# Fitting a minibinder to a putative bacterial tRNA methyltransferase

This site posed a problem of mixed chemistry. The target, a putative bacterial tRNA (adenine(37)-N6)-methyltransferase, presented loops and strands where hydrophobic side chains lay among charges and exposed backbone. A binder had to cover the greasy patches without depriving nearby polar groups of hydrogen-bond partners. All structures and binding effects described here were predicted by computation, not measured.

Target sequence: MISIKPIATVKNSIDAPQDDYWGSVISDIVLEDEIPDETLIGLSSFSHVTVIFYMHKVIDEKICLGARHPRNNSNIEPVGILSQRGKNRINKIGVTDCSIVNVSGNTLRVKGLDAINGSLVVDIKPVFKQFLVDKEAVTQPVWVDSVMSDYFNV

Starting binder, 63 residues: GPEEEKKKEQLINVIMTNIKFLAEVSEEQEARIRSTLRGWSVEELKTLLKKLVAINDTVAALQ

A model of the two together, with the target as the first chain:
Amino acid sequence: MISIKPIATVKNSIDAPQDDYWGSVISDIVLEDEIPDETLIGLSSFSHVTVIFYMHKVIDEKICLGARHPRNNSNIEPVGILSQRGKNRINKIGVTDCSIVNVSGNTLRVKGLDAINGSLVVDIKPVFKQFLVDKEAVTQPVWVDSVMSDYFNV
Amino acid sequence: GPEEEKKKEQLINVIMTNIKFLAEVSEEQEARIRSTLRGWSVEELKTLLKKLVAINDTVAALQ
Repeated sequence: MISIKPIATVKNSIDAPQDDYWGSVISDIVLEDEIPDETLIGLSSFSHVTVIFYMHKVIDEKICLGARHPRNNSNIEPVGILSQRGKNRINKIGVTDCSIVNVSGNTLRVKGLDAINGSLVVDIKPVFKQFLVDKEAVTQPVWVDSVMSDYFNV
Repeated sequence: GPEEEKKKEQLINVIMTNIKFLAEVSEEQEARIRSTLRGWSVEELKTLLKKLVAINDTVAALQ
């Protein structure tokens, strides 16, 4: 068994799951009391941060241990849960690169985090250019373009 | 229909995060804003959100 403690909690106005329009969401990532503000020193020098979060409202009974239609869209063939980014995944972990709005005290404000209010943050890492894949070299199946069309966009 | 109303509610949620970046909003004020916005079309809501984002991006850049 692996045990991981949350380091922060997400605060925003989105109290229930939603499918789309995440790119313009503004959220505060507020450090838990036991995590000192000093852990955020230097973070404001970066433009972006990777946020690793736990999707606490995902129901255990809905966890997919195999394959499912992305977005329950029967026009798309079933895809293994580890070959998609759906929330009903084994460990309920989300991973998203966000732009940093500011860092103040124990609070990191970000734009584009696809987490609802009360989501638990497991870790954050500043984005380094050296960790990025070459976007022009990335390929993906056509169904991804369909399910992602409104996900981050307005 | 039900799908359009779901889209509108999602857009209103995101609009609220952007309004609250600019101003303190009481529970009563938020309820009134949401009620007003539910009368708008999906396209009107998208236009408002784009404007709010542009303002918030500018404010963030000036800090």

Initially, the binder's first helix ran along target I14, Q18 through Y21, and S24 through I26, with binder F21 reaching target V101 and R109. Its third helix touched target S24, K111 and V154. Each mutant was built on the working design, the best binder so far, and compared with it.

## 1. K7Q and Q10M

For the K7Q/Q10M mutant, the predicted verdict was an improved binder. In the first helix, K7 had only grazed target Y21, whereas Q7 packed against it and formed a hydrogen bond. M10 gave up the old glutamine's hydrogen bond to the target D20 backbone but lay along target Q18, D19, D20 and Y21. Broader packing plausibly outweighed that loss and some lost third-helix contacts, though neither mutation was tested alone. Both were carried forward.

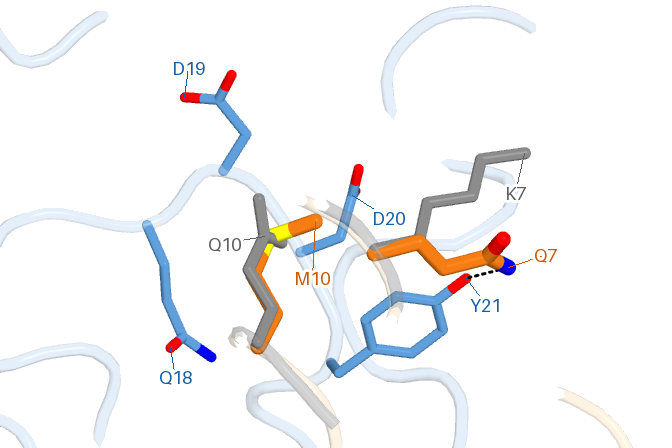
Q10M and K7Q beside target Q18, D19, D20 and Y21, with old side chains gray, new ones orange and target residues blue. The close-ups each come from a single predicted structure, whose polar contacts are dashed; the text follows the consensus of the predictions, so the two can differ.

## 2. L11R and E30P

The L11R/E30P mutant's predicted grip on the target was far looser, and both mutations were dropped. Binder L11 had packed against target Y21, while E30, in the second helix, had hardly reached target S13. No reliable bound structure emerged. Arginine may have put charge into a hydrophobic contact, or proline may have disrupted its helix.

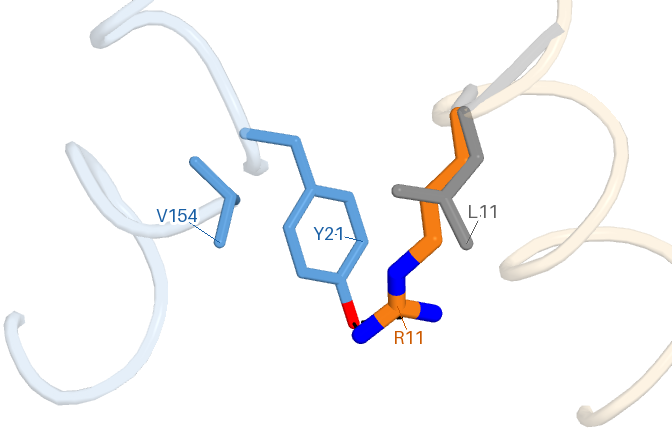
L11R with target Y21 and V154.

## 3. L11M and L49I

L11M with L49I likely made a much poorer binder than the working design, and neither was kept. Binder position 11 still touched target Y21, and position 49, in the third helix, still touched target V154. The contacts therefore did not explain the decline. Even swaps between hydrophobic residues change shape, which might have mattered here.

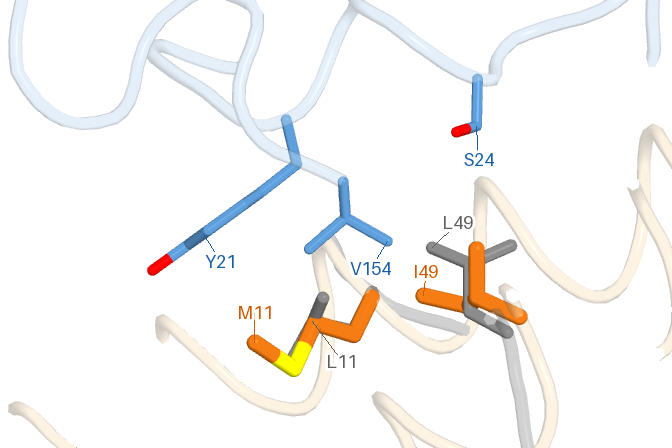
L49I and L11M near target Y21, S24 and V154.

## 4. V14Q, L49Y, K50G and D57Y

Against the target, the V14Q/L49Y/K50G/D57Y mutant was predicted to perform far worse, and it was discarded. Binder V14 had nestled against target Y21, S24 and V25, L49 and K50 had touched target V154, and D57 had formed a salt bridge with target K111. The mutant could not be placed with confidence. Added polarity at 14, bulk at 49, helix-weakening glycine at 50 and lost charge at 57 were all possible causes.

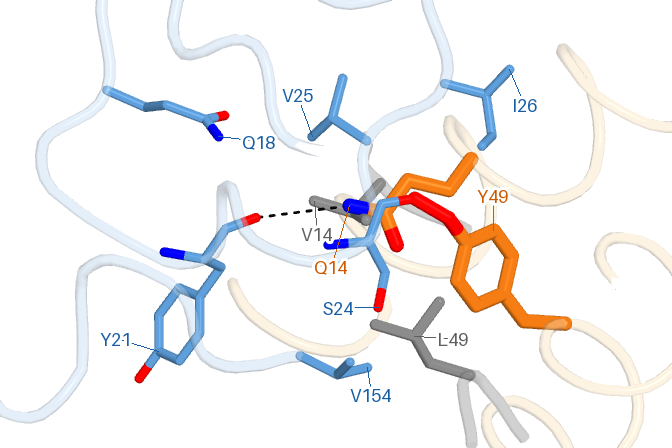
V14Q and L49Y among target Y21, S24, V25 and V154.

## 5. M10I and V53S

Once M10I and V53S were introduced, the binder became much weaker in the prediction, so the working design stayed unchanged. In the third helix, S53 hydrogen-bonded to target S24 and K111, which valine had only brushed. However, I10 lost methionine's packing on target D19 and D20, and binder N13 and R34 lost hydrogen bonds to target Q18 and the S13 backbone, respectively. Shorter, branched isoleucine may have followed the loop poorly.

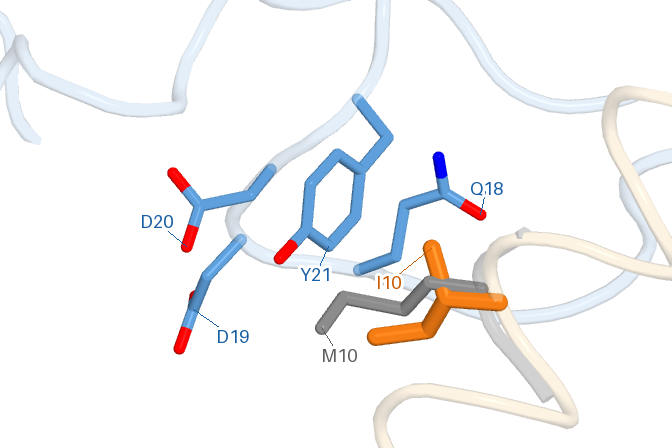
M10I beside target Q18, D19, D20 and Y21.

## 6. K50R and V53S

The computed verdict on K50R/V53S was an improved binder, and both mutations joined the working design. S53 again hydrogen-bonded to target S24 and K111, a polar pair that seemed suited to a small hydroxyl. R50 touched target V154 as lysine had, and binder K46 and L49 regained contact with target V154 and S24, respectively. Binder R34 again lost its hydrogen bond. The comparison cast suspicion on M10I in the previous mutant, although K50R also differed.

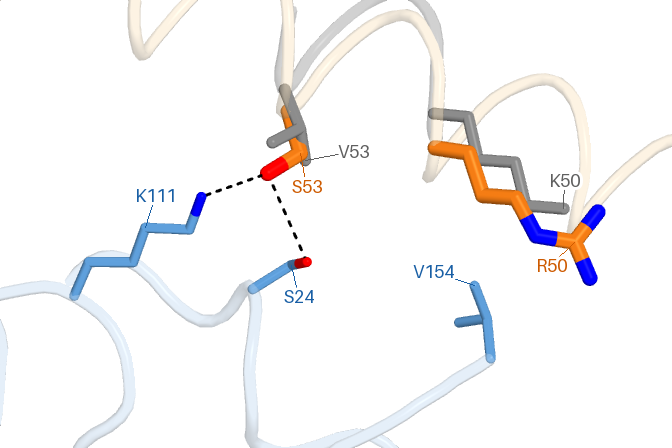
V53S and K50R with target S24, K111 and V154.

## 7. Q7R, F21Y, E30Q and N56L

With Q7R, F21Y, E30Q and N56L, the modelled grip was looser than before, and the set was rejected. R7 packed on target Y21 but lacked glutamine's hydrogen bond. The binder's new Y21 kept target I26 and R109 but lost V101. Q30 made no lasting contact, L56 touched target I26 as asparagine had, and binder N18 slipped off I26. Several small losses may have added up.

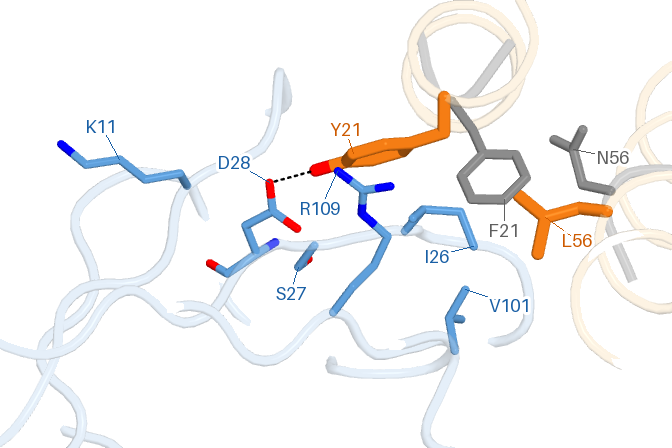
F21Y and N56L near target I26, V101 and R109.

## 8. N18G, E24K, E27P and I55T

N18G, E24K, E27P and I55T together likely gave a better binder, and all were retained. The contacts explained little. G18 surrendered asparagine's hydrogen bond to the target S24 backbone and most of its contact with target I26, while the other mutated positions had no persistent target contact before or after. Binder K6 lost its salt bridge to target D19, but the S53 backbone gained a hydrogen bond to target K111. The helices may have settled differently against the site.

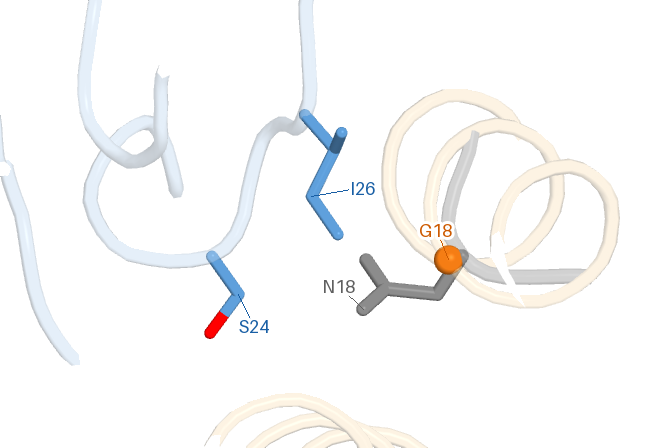
N18G beside target S24 and I26.

## 9. V14I and N56R

The V14I/N56R mutant performed far worse in the prediction and was set aside. It had no dependable binding pose. Isoleucine added just one carbon to binder V14, but the space among target Y21, S24 and V25 may have been tight, consistent with the earlier mutant carrying the larger Q14. Alternatively, arginine may have fitted poorly near target I26.

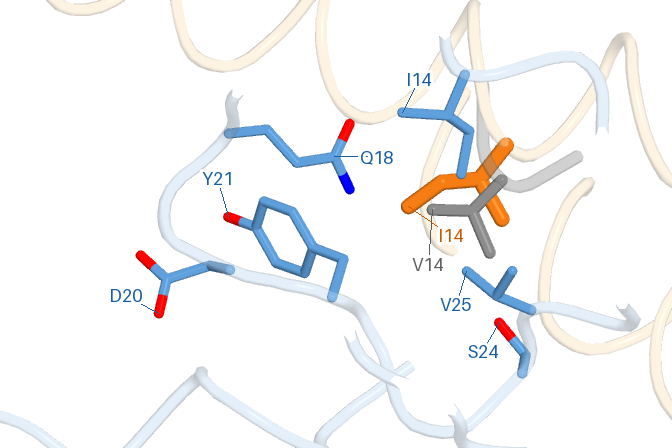
V14I among target Y21, S24 and V25.

## 10. M10Q and N13Y

Introducing M10Q and N13Y produced a far weaker predicted binder, and neither was adopted. No convincing complex was obtained. Binder M10 had covered target Q18 through Y21, while N13 had packed on target I14 and hydrogen-bonded to Q18. A bulky tyrosine probably could not reproduce the small amide's geometry, and restoring glutamine may have added to the cost.

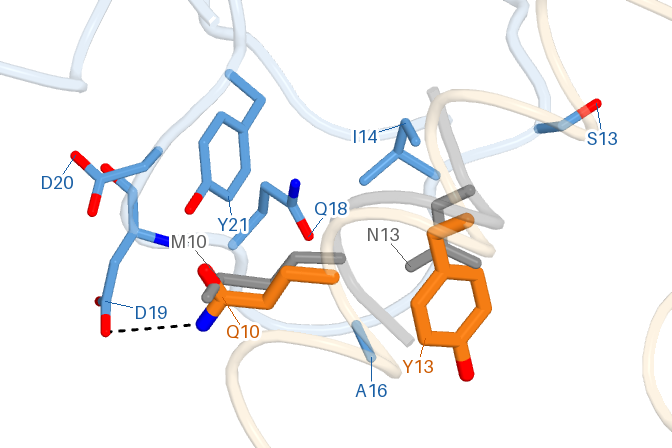
M10Q and N13Y near target I14, Q18, D19, D20 and Y21.

## 11. M10I, L11M, L49R and D57E

For M10I/L11M/L49R/D57E, the predicted verdict was a severely impaired binder, which was dropped. Its placement on the target was uncertain. M10I and L11M had each appeared in poor mutants already. L49R put a charge where leucine had packed on target S24 and V154, and D57E lengthened the side chain paired with target K111. Any of these might have contributed.

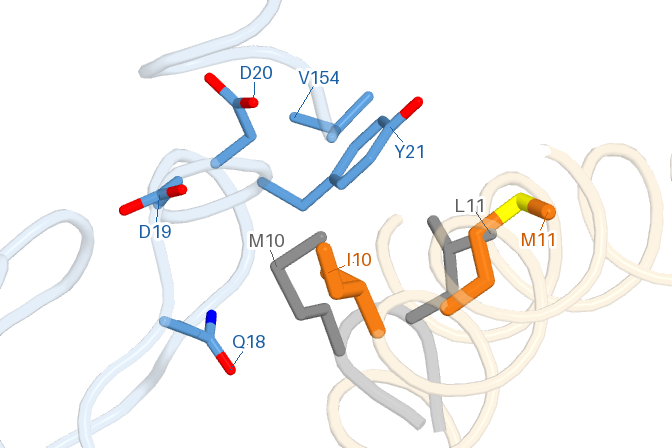
M10I and L11M with target Q18, D19, D20, Y21 and V154.

## 12. K20H and F21Y

The K20H/F21Y mutant's predicted grip was tighter, and it became the working design. H20 had less contact with target S13 than lysine had. This time binder Y21 preserved phenylalanine's packing on target I26, V101 and R109, and binder T17 gained contact with target V25. F21Y had also appeared in a poorer mutant, so tyrosine looked acceptable in the right context without being demonstrably the source of the gain.

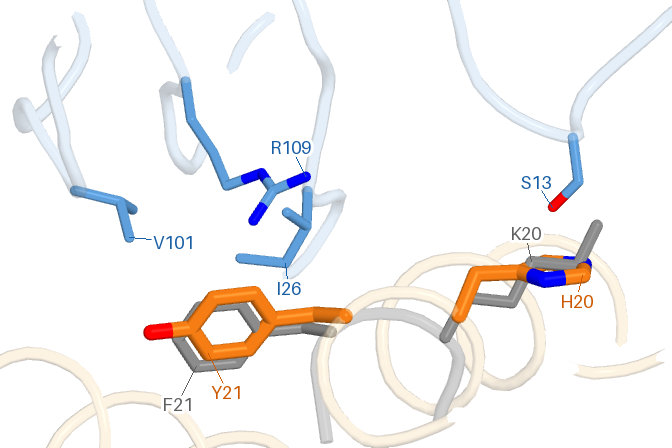
F21Y and K20H with target S13, I26, V101 and R109.

## 13. E30D and K46E

E30D with K46E likely yielded a poorer binder, and both were left behind. D30 lost an already faint contact with target S13. In the third helix, K46 had packed on target V154, whereas E46 only skimmed target Y21 and N153. Lysine's long hydrocarbon stem may have offered a better packing surface than glutamate.

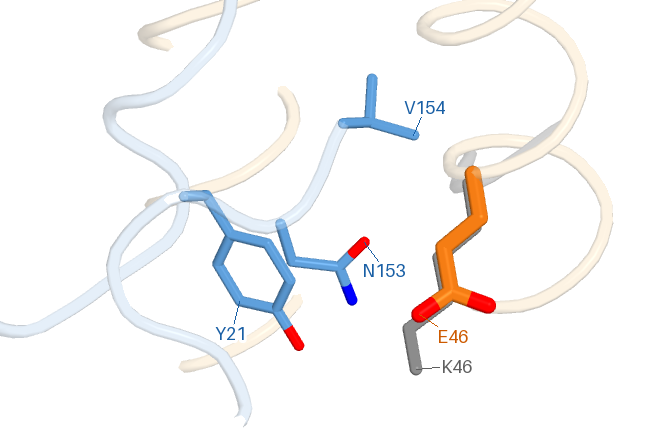
K46E near target Y21, N153 and V154.

## 14. N13Y and T17I

Against the target, N13Y/T17I was computed to perform far worse and was not retained. The model found no trustworthy pose. Binder T17 had packed on target I14, V25 and I26 while hydrogen-bonding to the I26 backbone, and isoleucine had no hydroxyl to offer. N13Y again removed the amide facing target Q18, so either mutation could have been responsible.

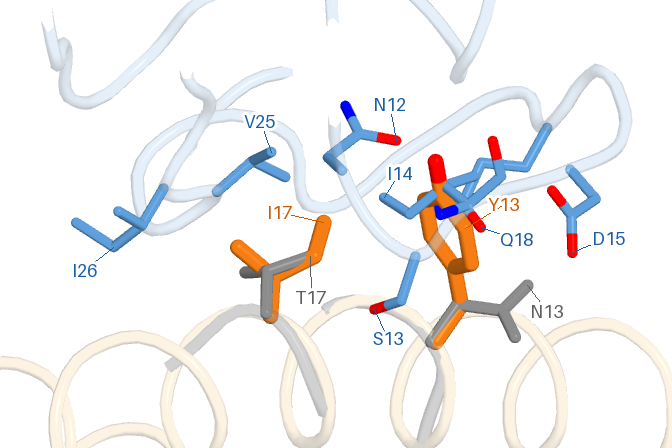
T17I and N13Y, laid onto the earlier design's pose, near target I14, Q18, V25 and I26.

## 15. Q7K and T17S

Once Q7K and T17S were in place, the predicted binding was much weaker, and both were rejected. K7, like arginine earlier, packed on target Y21 without a hydrogen bond. S17 kept the bond to the target I26 backbone and added one from its own backbone to target S13, but lost threonine's packing. Binder N13 also lost contact with target I14. Together with T17I, this suggested that threonine's methyl and hydroxyl both mattered.

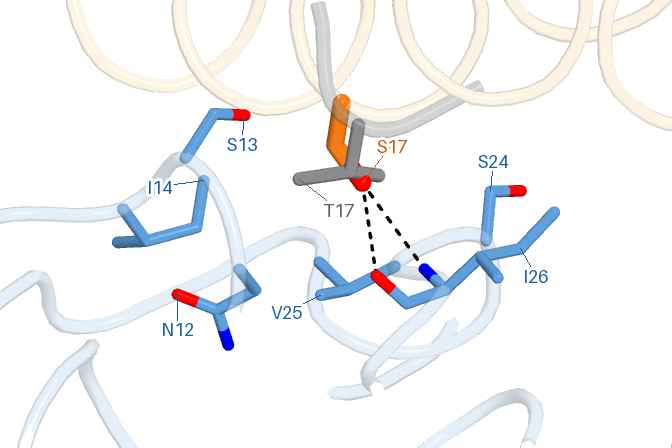
T17S near target S13, I14, V25 and I26.

## 16. M10Q and G18W

The modelled verdict on M10Q/G18W was a greatly impaired binder, and the working design stood. Q10 exchanged packing on target D19 and D20 for hydrogen bonds to their backbone. W18 reached target I26, K111 and the S24 backbone, far beyond glycine's range. Meanwhile, binder T17 lost target V25, and S53 lost its bond to target S24 and its backbone bond to K111. Tryptophan may have crowded its neighbours, though the loss of methionine was equally suspect.

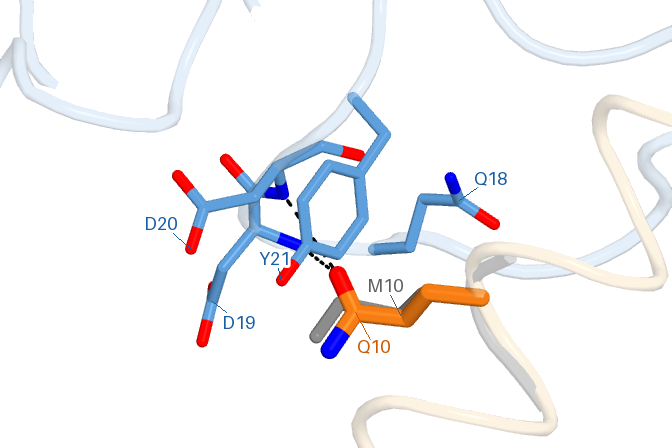
M10Q beside target Q18, D19, D20 and Y21.

## 17. L11Y and S53D

With L11Y and S53D, the expected grip was looser, and neither was kept. Y11 packed on target Y21 as leucine had. D53 still hydrogen-bonded to target S24 and replaced serine's hydrogen bonds to target K111 with a salt bridge. However, binder M10 lost target D20, and L49 lost target S24. The ion pair may not have repaid that lost packing and the cost of stripping water from a carboxylate.

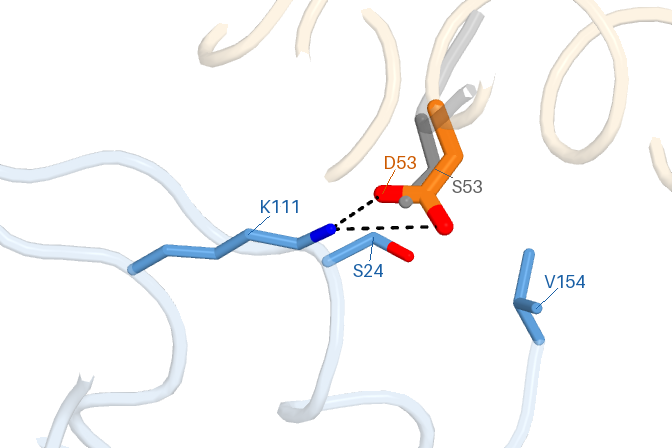
S53D with target S24, K111 and V154.

## What this target wants

The best design was mutant 12, predicted to bind far better than the start, with a confidently modelled interface. It carried K7Q, Q10M, N18G, K20H, F21Y, E24K, E27P, K50R, V53S and I55T.

Final binder: GPEEEKQKEMLINVIMTGIHYLAKVSPEQEARIRSTLRGWSVEELKTLLRKLSATNDTVAALQ

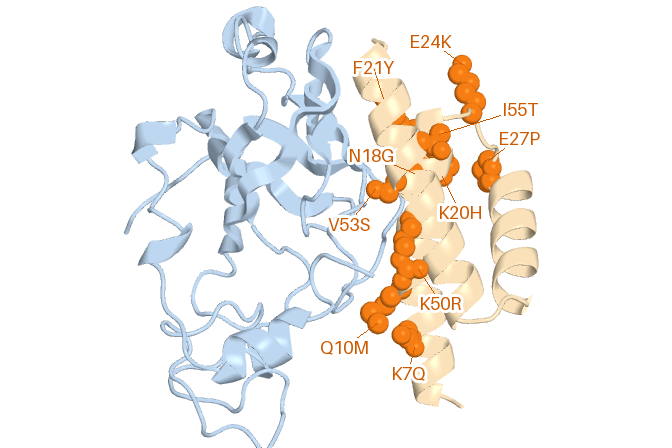
The final complex, with the target pale blue, the binder pale orange and side chains that differ from the start as orange spheres.

Because mutations always came in groups, these preferences were inferences. In the binder's first helix, the predictions favored glutamine at 7 to hydrogen-bond with target Y21, flexible methionine at 10 along target Q18 through Y21, and leucine at 11 and compact valine at 14 against the same tyrosine. They favored a small amide at 13 for target Q18, threonine at 17 for both packing and bonding at target I26, and an aromatic ring at 21 over target I26, V101 and R109.

In the third helix, they favored K46, L49 and R50 around target V154, serine at 53 between target S24 and K111, and aspartate at 57 paired with K111. Binder K6 and R34 added polar links to target D19 and the S13 backbone.

The changes to avoid were added bulk at binder positions 13, 14 and 18, replacement of M10, L11, T17 or L49, positive charge at 7, and acids at 46 or 53. Above all, the predictions disfavored mutants that gained hydrogen bonds or salt bridges while giving up close packing on the target's loop.